# A nanobody against a bacterial S-layer protein C-terminal domain

The target, an S-layer protein C-terminal domain-containing protein from the bacterial candidate phyla: MSRYFDLHTTVLIVVGHGILPEEEDRPIAYDLKREVNRRGGTSEGHTAVVVTDVWLLNNELGEFFPAIAIGGPGVNALTAQMYEELDIAYSRDQRVFVQVGTDSKRAALWGMDQTTTREAVDVFVKDGLLERFLELVWRRA

The starting binder, a nanobody of 115 residues: QVQLVESGGALVQPGGSLRLSCAASGFSVGFYDMRWYRQAPGKEREWVAGMKSLGGTTSYEDSVKGRFTISRDDARNTVYLQMNSLKPEDTAVYYCNVEMGEDYWGQGTQVTVSS

A model of the two together, with the target as the first chain:
């Protein structure tokens, strides 16, 4: 059975490699995966997959997938590569950051700990930013 | 904290022009659908104009089409409503709105069109 992901229908949710991101951020990533899948068209093959930052950055096709990083630059290498360039769509008290590319298929959702990282994801989902992201990613020709 | 502050409301003669501003904080206006509403004395609040975050598509209530223009300045994090050819029926308190899971409103700015 093939394990290839379709570049046009798959959104990657990227967590940091290591004990803390695996324990703290991966559960949040699966909650986000559920929200992405609820908004996808089953007949179109729209889906989300949770991967690590190491997998993404070492995969030749990784740069072509739309990707949502969960976790700050200290624990997530994808976030570290892009957080200075991504626009801040929402922030609270320098503790919660929701960042989304203006024309890219990239987002970074993070805070100073698990609770603030969950808040970032909740804002992304609740405030319509996930819908905006998916419209850019899954816009049909 | 999400906050919206409207300004620019004034007394103006019929046929005049006015530009309203909505300064936002706690979020970036380019990432959310932004809207203007108005409420005349004794009436329900009604939608006037909107701008979608994606593509900047604008829309207007029929009675203001061609006279009002919604716009956005991302650098100043501000939304505008340019109102031309004002009529007495445009007299109202004007509100800026964003929906972020729930609706957020400013305090409003009074526009009065009268001789």

The site on the target includes a strand running from Asp87 to Arg92, the nearby Val100 to Thr102, and a helical surface between Val123 and Leu136. Residues are numbered sequentially along each chain, without an antibody numbering scheme. Every structure here comes from a model, and every effect on binding is predicted from those structures rather than measured.

Each variant is built on the best design so far, called the parent, and compared with it. The changes are all in the binder's three loops, CDR1, CDR2 and CDR3. At the outset, the nanobody has no reliable modelled position on the target.

## The three binding loops

Does changing leucine 54 to phenylalanine make the binder hold on more tightly? Seemingly not; its predicted grip loosens. This CDR2 position gains a larger, aromatic side chain, but neither design settles on the target, so there are no contacts to explain the loss.

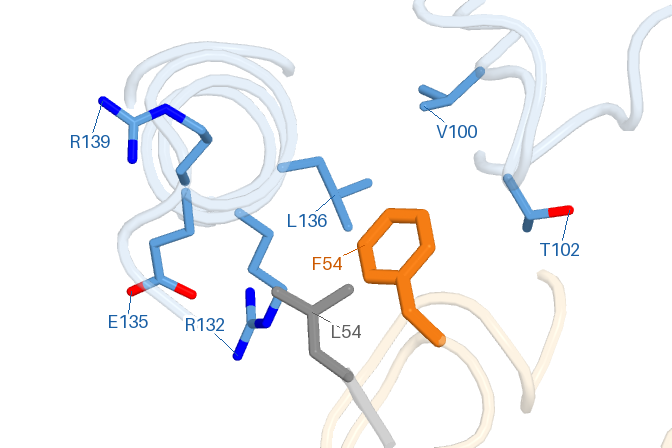
Leucine 54 to phenylalanine near the target's Arg132, Glu135 and Leu136, with the old side chain gray, the new one orange and target residues blue. Each close-up shows one of several predicted models, with close polar atoms joined by dashes; some don't hold up in repeat predictions, and the text doesn't count them.

How does phenylalanine 31 to tyrosine affect binding? It boosts predicted binding, and the variant becomes the parent. The nanobody now has a credible pose. In CDR1, Tyr31 packs against the target's Asp87, Ala89, Val100, Leu129 and Arg132, and hydrogen bonds to Asp87 and the backbone of Val100. Tyrosine adds only a hydroxyl, which probably anchors the ring in this partly greasy, partly polar patch.

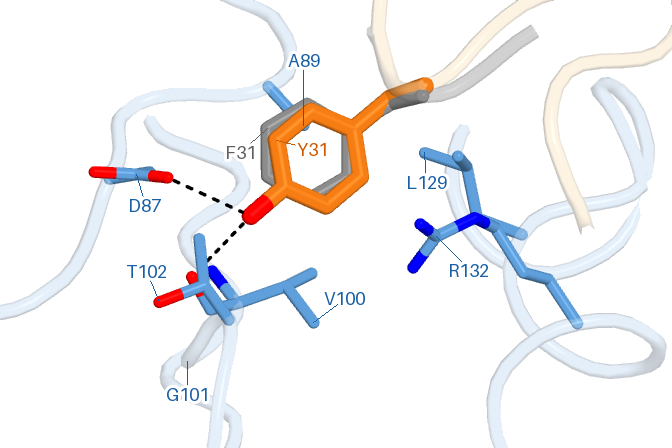
Phenylalanine 31 to tyrosine among the target's Asp87, Ala89, Val100, Leu129 and Arg132.

With glycine 101 to tyrosine, does the binder become less sticky? Yes, it is predicted to be less sticky. Gly101, in CDR3, only grazes the target's Asp127, and with tyrosine the pose becomes uncertain. In this parent, the loop may not accommodate a large ring.

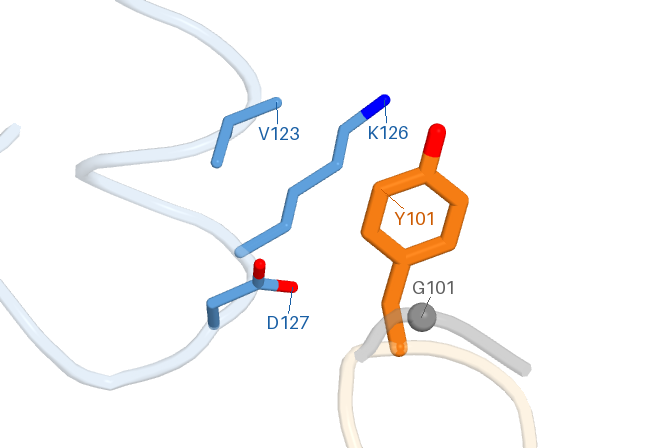
Glycine 101 to tyrosine beside the target's Val123, Lys126 and Asp127.

What happens to binding with tyrosine 32 to leucine? It is predicted to fall sharply. The binder's Tyr32 hydrogen bonds to the target's Asp127 and packs against both it and Leu129. Leucine is hydrophobic but has neither the ring nor the hydroxyl, which may be why no dependable pose remains.

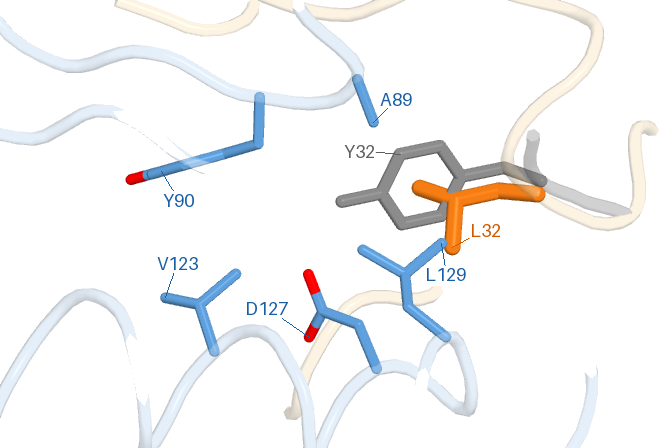
Tyrosine 32 to leucine, overlaid on the parent's pose near the target's Asp127 and Leu129.

Does serine 53 to alanine tighten or loosen binding? It loosens it a great deal, by the look of the model. Ser53, in CDR2, only brushes the target's Arg132, yet removing its hydroxyl leaves the binder without a clear placement. So light a contact does not explain so large a loss.

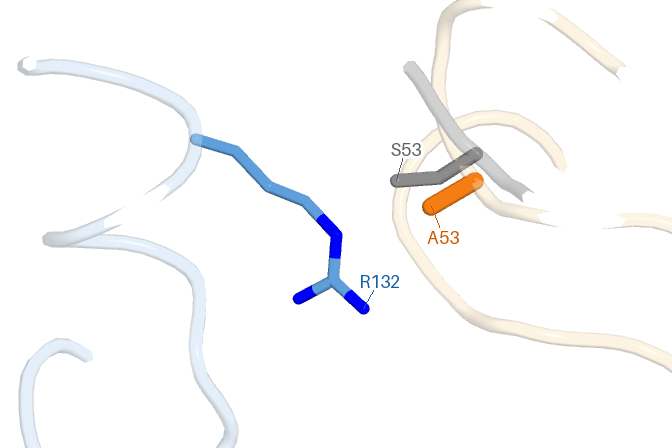
Serine 53 to alanine next to the target's Arg132.

Is the binder a stronger or weaker candidate with glycine 30 to arginine, tyrosine 31 to phenylalanine, leucine 54 to valine and glycine 101 to glutamate? Much weaker, the prediction suggests, and the pose is lost. The variant gives up Tyr31's hydroxyl and shortens Leu54, which rests on the target's Arg132, Glu135 and Leu136. It also puts like charges where the glycines skim the target's Arg132 and Asp127. Any of these could contribute.

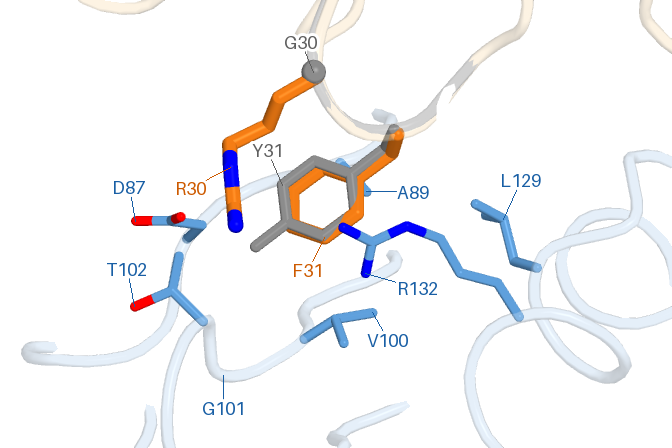
Tyrosine 31 to phenylalanine and glycine 30 to arginine, overlaid on the parent's pose near the target's Asp87, Val100 and Arg132.

## CDR1 and the surface around Asp87

Does tyrosine 31 to histidine give a tighter hold? Seemingly not; the modelled grip loosens greatly, and no convincing pose survives. Histidine can form hydrogen bonds, but its smaller ring probably cannot reach the target's Asp87 and Val100 backbone while filling the patch as tyrosine does.

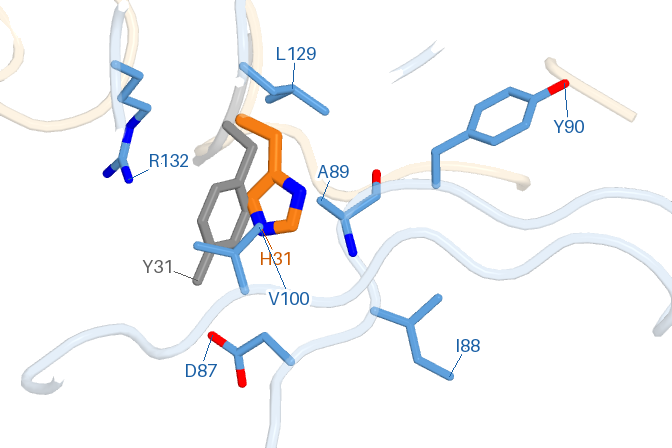
Tyrosine 31 to histidine, overlaid on the parent's pose near the target's Asp87, Ala89 and Val100.

How does binding respond to glycine 30 to glutamate, tyrosine 31 to arginine, tyrosine 32 to alanine and serine 53 to glutamate? Predicted binding erodes severely. The glutamates might seem suited to the target's Arg132, but the binder finds no settled position. Losing both tyrosines' packing and hydrogen bonds is a plausible cause, though the four effects cannot be separated.

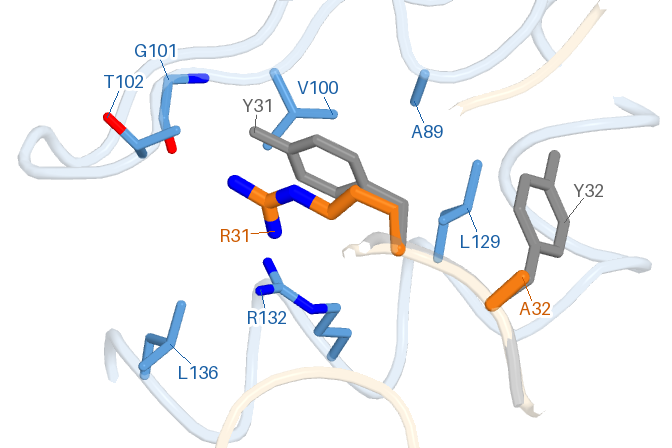
Tyrosine 31 to arginine and tyrosine 32 to alanine, overlaid on the parent's pose near the target's Ala89, Val100 and Leu129.

## CDR3, CDR2 and the rim of the interface

Is the binder less sticky with glycine 30 to leucine, glycine 55 to aspartate, glutamate 99 to lysine and glycine 101 to tyrosine? No, it is predicted to be stickier, and all four changes carry forward. Where the glycines made only glancing contact, Leu30 packs on the target's Thr102, while Tyr101 lies against Lys126 and hydrogen bonds through its own backbone to Asp127. Positions 55 and 99 have no steady contact before or after.

Elsewhere, the binder's Tyr31 gains contacts with the target's Gly101 and Thr102 backbone. Its Ser28 loses a hydrogen bond to the Ile88 backbone, Tyr32 leaves Leu129, and Leu54 leaves Glu135. Tyrosine 101 alone was predicted to hurt, so its value appears to depend on its companions, and no single change can take the credit.

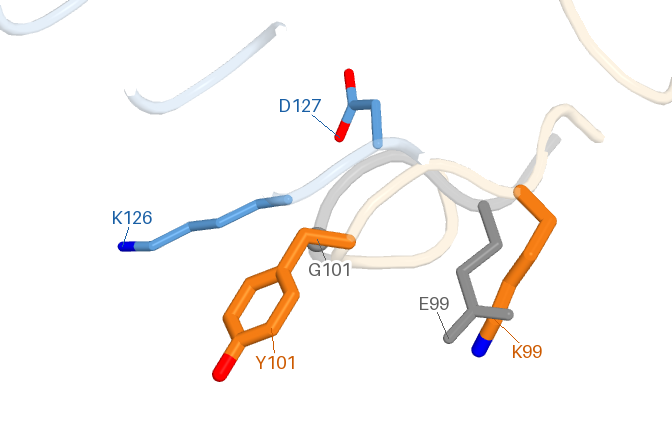
Glycine 101 to tyrosine and glutamate 99 to lysine, with the target's Lys126 and Asp127.

What happens to binding with threonine 57 to serine? It likely goes up, according to the model, and this variant is the new parent. Neither residue has a steady contact with the target, so the effect is presumably indirect, perhaps through the shape of CDR2. The binder's Ser53 gains a backbone hydrogen bond to Arg132, and Tyr32 returns to Leu129. Tyr31 again hydrogen bonds to the Val100 backbone, while giving up its packing on the target's Gly101.

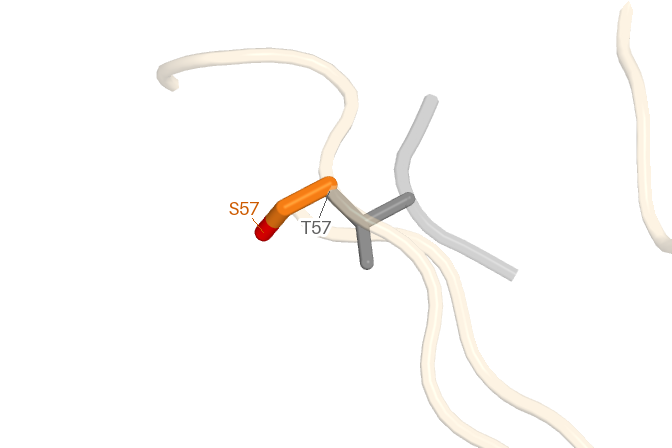
Threonine 57 to serine, with no target residue close enough to be drawn.

## The helical face and the neighboring strand

With tyrosine 32 to phenylalanine, is binding tightened or loosened? Greatly loosened, in the prediction. The ring still packs on the target's Asp127 and Leu129, but the hydrogen bond to Asp127 goes, and the binder's Phe27 loses contact with Tyr90. Since only a hydroxyl is removed, packing alone appears insufficient here.

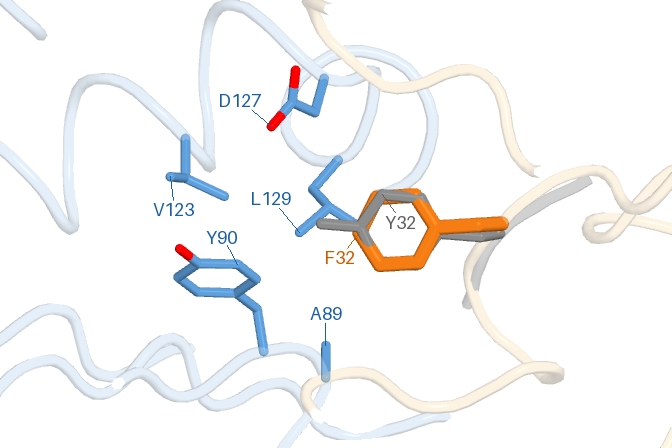
Tyrosine 32 to phenylalanine beside the target's Asp127 and Leu129.

Do serine 28 to glutamine, leucine 30 to isoleucine, tyrosine 31 to aspartate and serine 53 to threonine make a stronger or weaker candidate? A far weaker one, as modelled. In the parent, Ser28 pairs backbone to backbone with the target's Ala89, Ser53 hydrogen bonds to Arg132, and Leu30 by now only skims Asp87 and Arg132.

The variant docks differently. Gln28 has no steady partner, Ile30 and Thr53 hydrogen bond to the target's Gln94, and Asp31 lies along Ser91 to Gln94, close to the like charge of Asp93. The new hydrogen bonds apparently do not make up for the old interface.

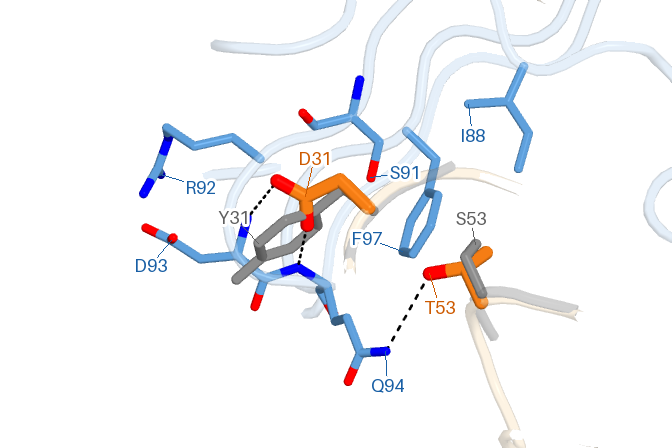
Tyrosine 31 to aspartate and serine 53 to threonine, with the two binders overlaid near the target's Ser91, Arg92, Asp93 and Gln94.

Does leucine 54 to isoleucine help the binder hold on? Seemingly not; the predicted grip is far looser. Leu54 packs on the target's Glu135 and Leu136, whereas Ile54 makes a backbone hydrogen bond to Ser91 in a different pose. The side chains are equal in size, so shape probably matters: isoleucine branches closer to the backbone.

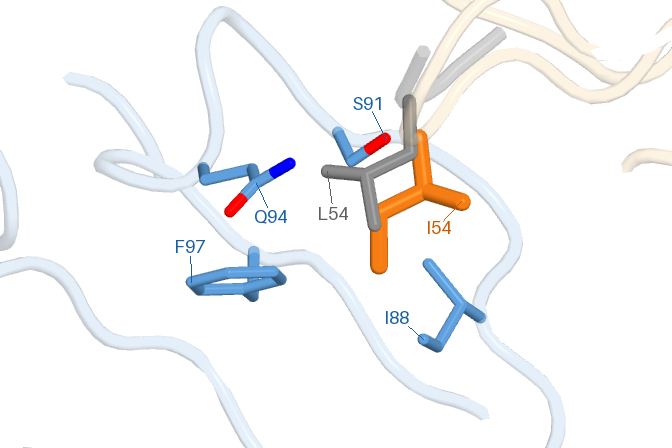
Leucine 54 to isoleucine, with the two binders overlaid near the target's Ile88, Ser91, Gln94 and Phe97.

How do phenylalanine 27 to tyrosine, tyrosine 32 to leucine, serine 53 to threonine and tyrosine 101 to aspartate affect binding? They erode predicted binding heavily, leaving no trustworthy pose. The original residues touch the target's Tyr90, Asp127, Leu129, Arg132 and Lys126, so much of the interface changes at once. Leucine 32 was damaging alone in an earlier parent, but the others may add to the loss.

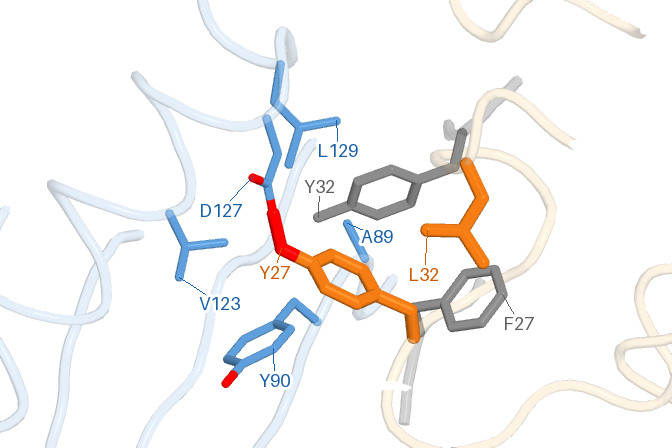
Phenylalanine 27 to tyrosine and tyrosine 32 to leucine near the target's Tyr90, Asp127 and Leu129.

Does glycine 26 to serine make the binder less sticky? No, it is predicted to be about equally sticky, and the parent is kept. Both residues form the same backbone-to-backbone hydrogen bond with the target's Ser91. That bond needs no side chain, which probably explains the tolerance.

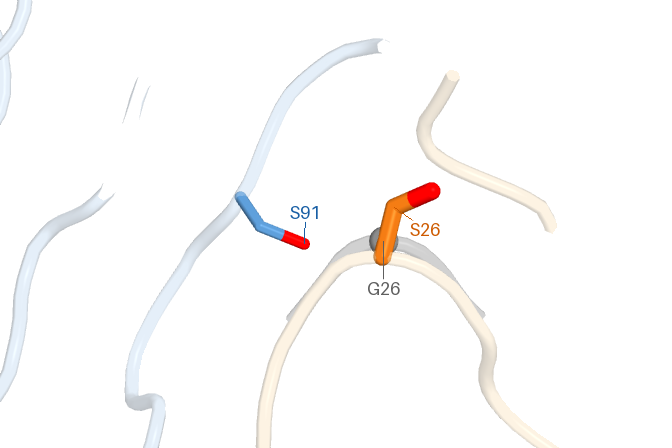
Glycine 26 to serine beside the target's Ser91.

What does tyrosine 32 to tryptophan do to binding? It likely drops steeply, going by the model. Tryptophan keeps the packing on the target's Asp127 and Leu129 and adds Val123, but hydrogen bonds to the Ala89 backbone instead of Asp127. The binder also loses Phe27's packing on Tyr90, Ser28's on Ala89, and Ser53's backbone bond to Arg132. The larger ring seems to unsettle its neighbors and, like phenylalanine, misses the Asp127 bond.

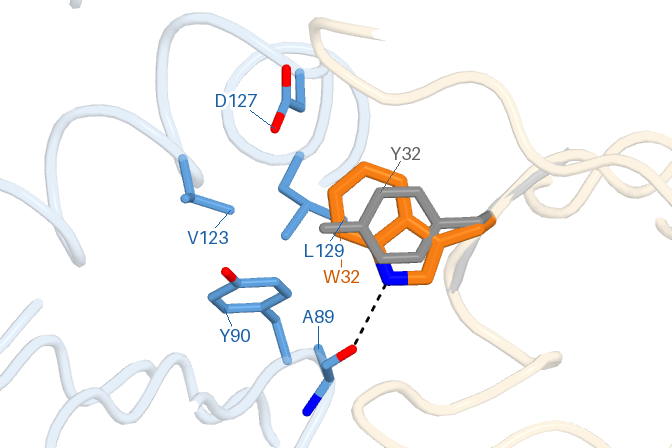
Tyrosine 32 to tryptophan among the target's Ala89, Val123, Asp127 and Leu129.

Does serine 28 to threonine tighten or loosen binding? It loosens it considerably, by the look of the prediction, and the pose becomes unreliable. The binder's Ser28 both packs on the target's Ala89 and pairs with its backbone. That close approach may leave no room for a larger side chain, even one extra methyl.

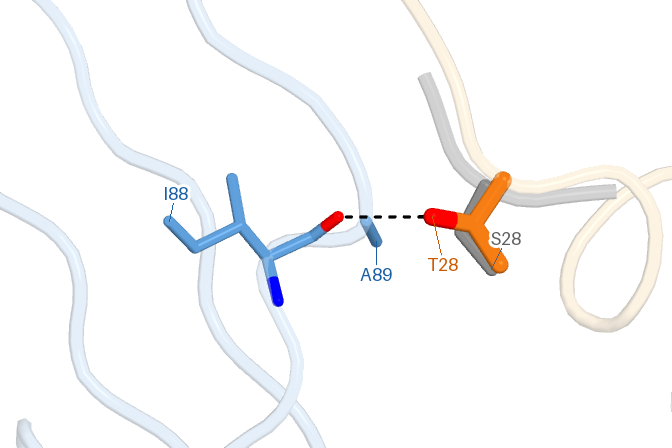
Serine 28 to threonine next to the target's Ile88 and Ala89.

Would leucine 54 to glutamate make a stronger or weaker candidate? Much weaker, the model suggests. Packing on the target's Glu135 and Leu136 gives way to a negative charge close to Glu135, where repulsion is likely. The binder also loses Tyr31's hydrogen bond to the Val100 backbone and Tyr32's packing on Leu129.

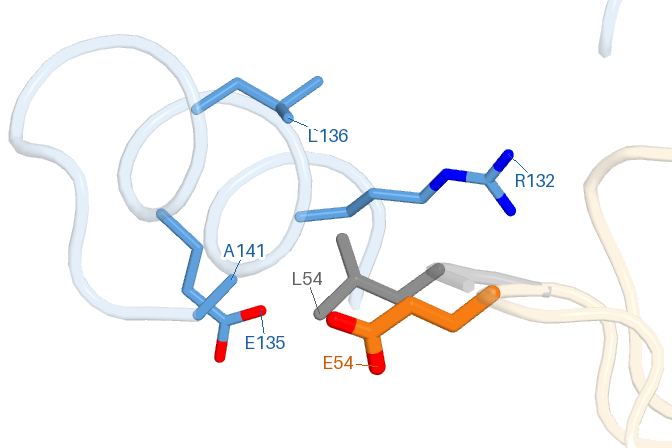
Leucine 54 to glutamate near the target's Arg132, Glu135 and Leu136.

## The whole interface

The best design is the parent formed by threonine 57 to serine, which also carries Leu30, Tyr31, Asp55, Lys99 and Tyr101. It is predicted to bind far better than the start, although its modelled interface is only moderately certain.

Its sequence: QVQLVESGGALVQPGGSLRLSCAASGFSVLYYDMRWYRQAPGKEREWVAGMKSLDGSTSYEDSVKGRFTISRDDARNTVYLQMNSLKPEDTAVYYCNVKMYEDYWGQGTQVTVSS

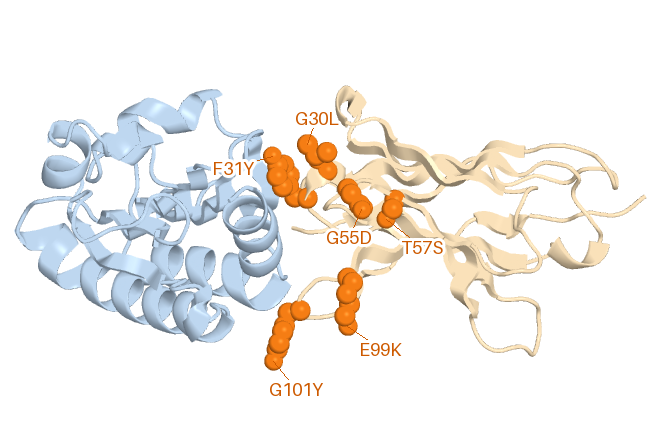
The final complex, with the target pale blue, the binder pale orange and side chains that differ from the start as orange spheres.

The predictions favor two tyrosines at the heart of CDR1, each supplying a ring and a hydroxyl. Tyr31 covers the target's Ala89 and Val100 and hydrogen bonds to Asp87, while Tyr32 rests on Leu129 and hydrogen bonds to Asp127. Beside them, binder positions 26 and 28 pair with the target strand through their backbones, and Phe27 packs on Tyr90. Position 26 accepts glycine or serine, while 28 does best as serine.

Along the helical face, the predictions favor a small, polar Ser53 at the target's Arg132 and the shape of Leu54 against Glu135 and Leu136. In CDR3, Met100 packs on Asp127 and Tyr101 on Lys126, though that tyrosine is favored only in combination with other changes. Serine is preferred to threonine at 57, away from the contact surface.

The models argue against replacing either CDR1 tyrosine, even with another aromatic residue, against branching near the backbone at 28 or 54, and against a negative charge facing the target's Glu135.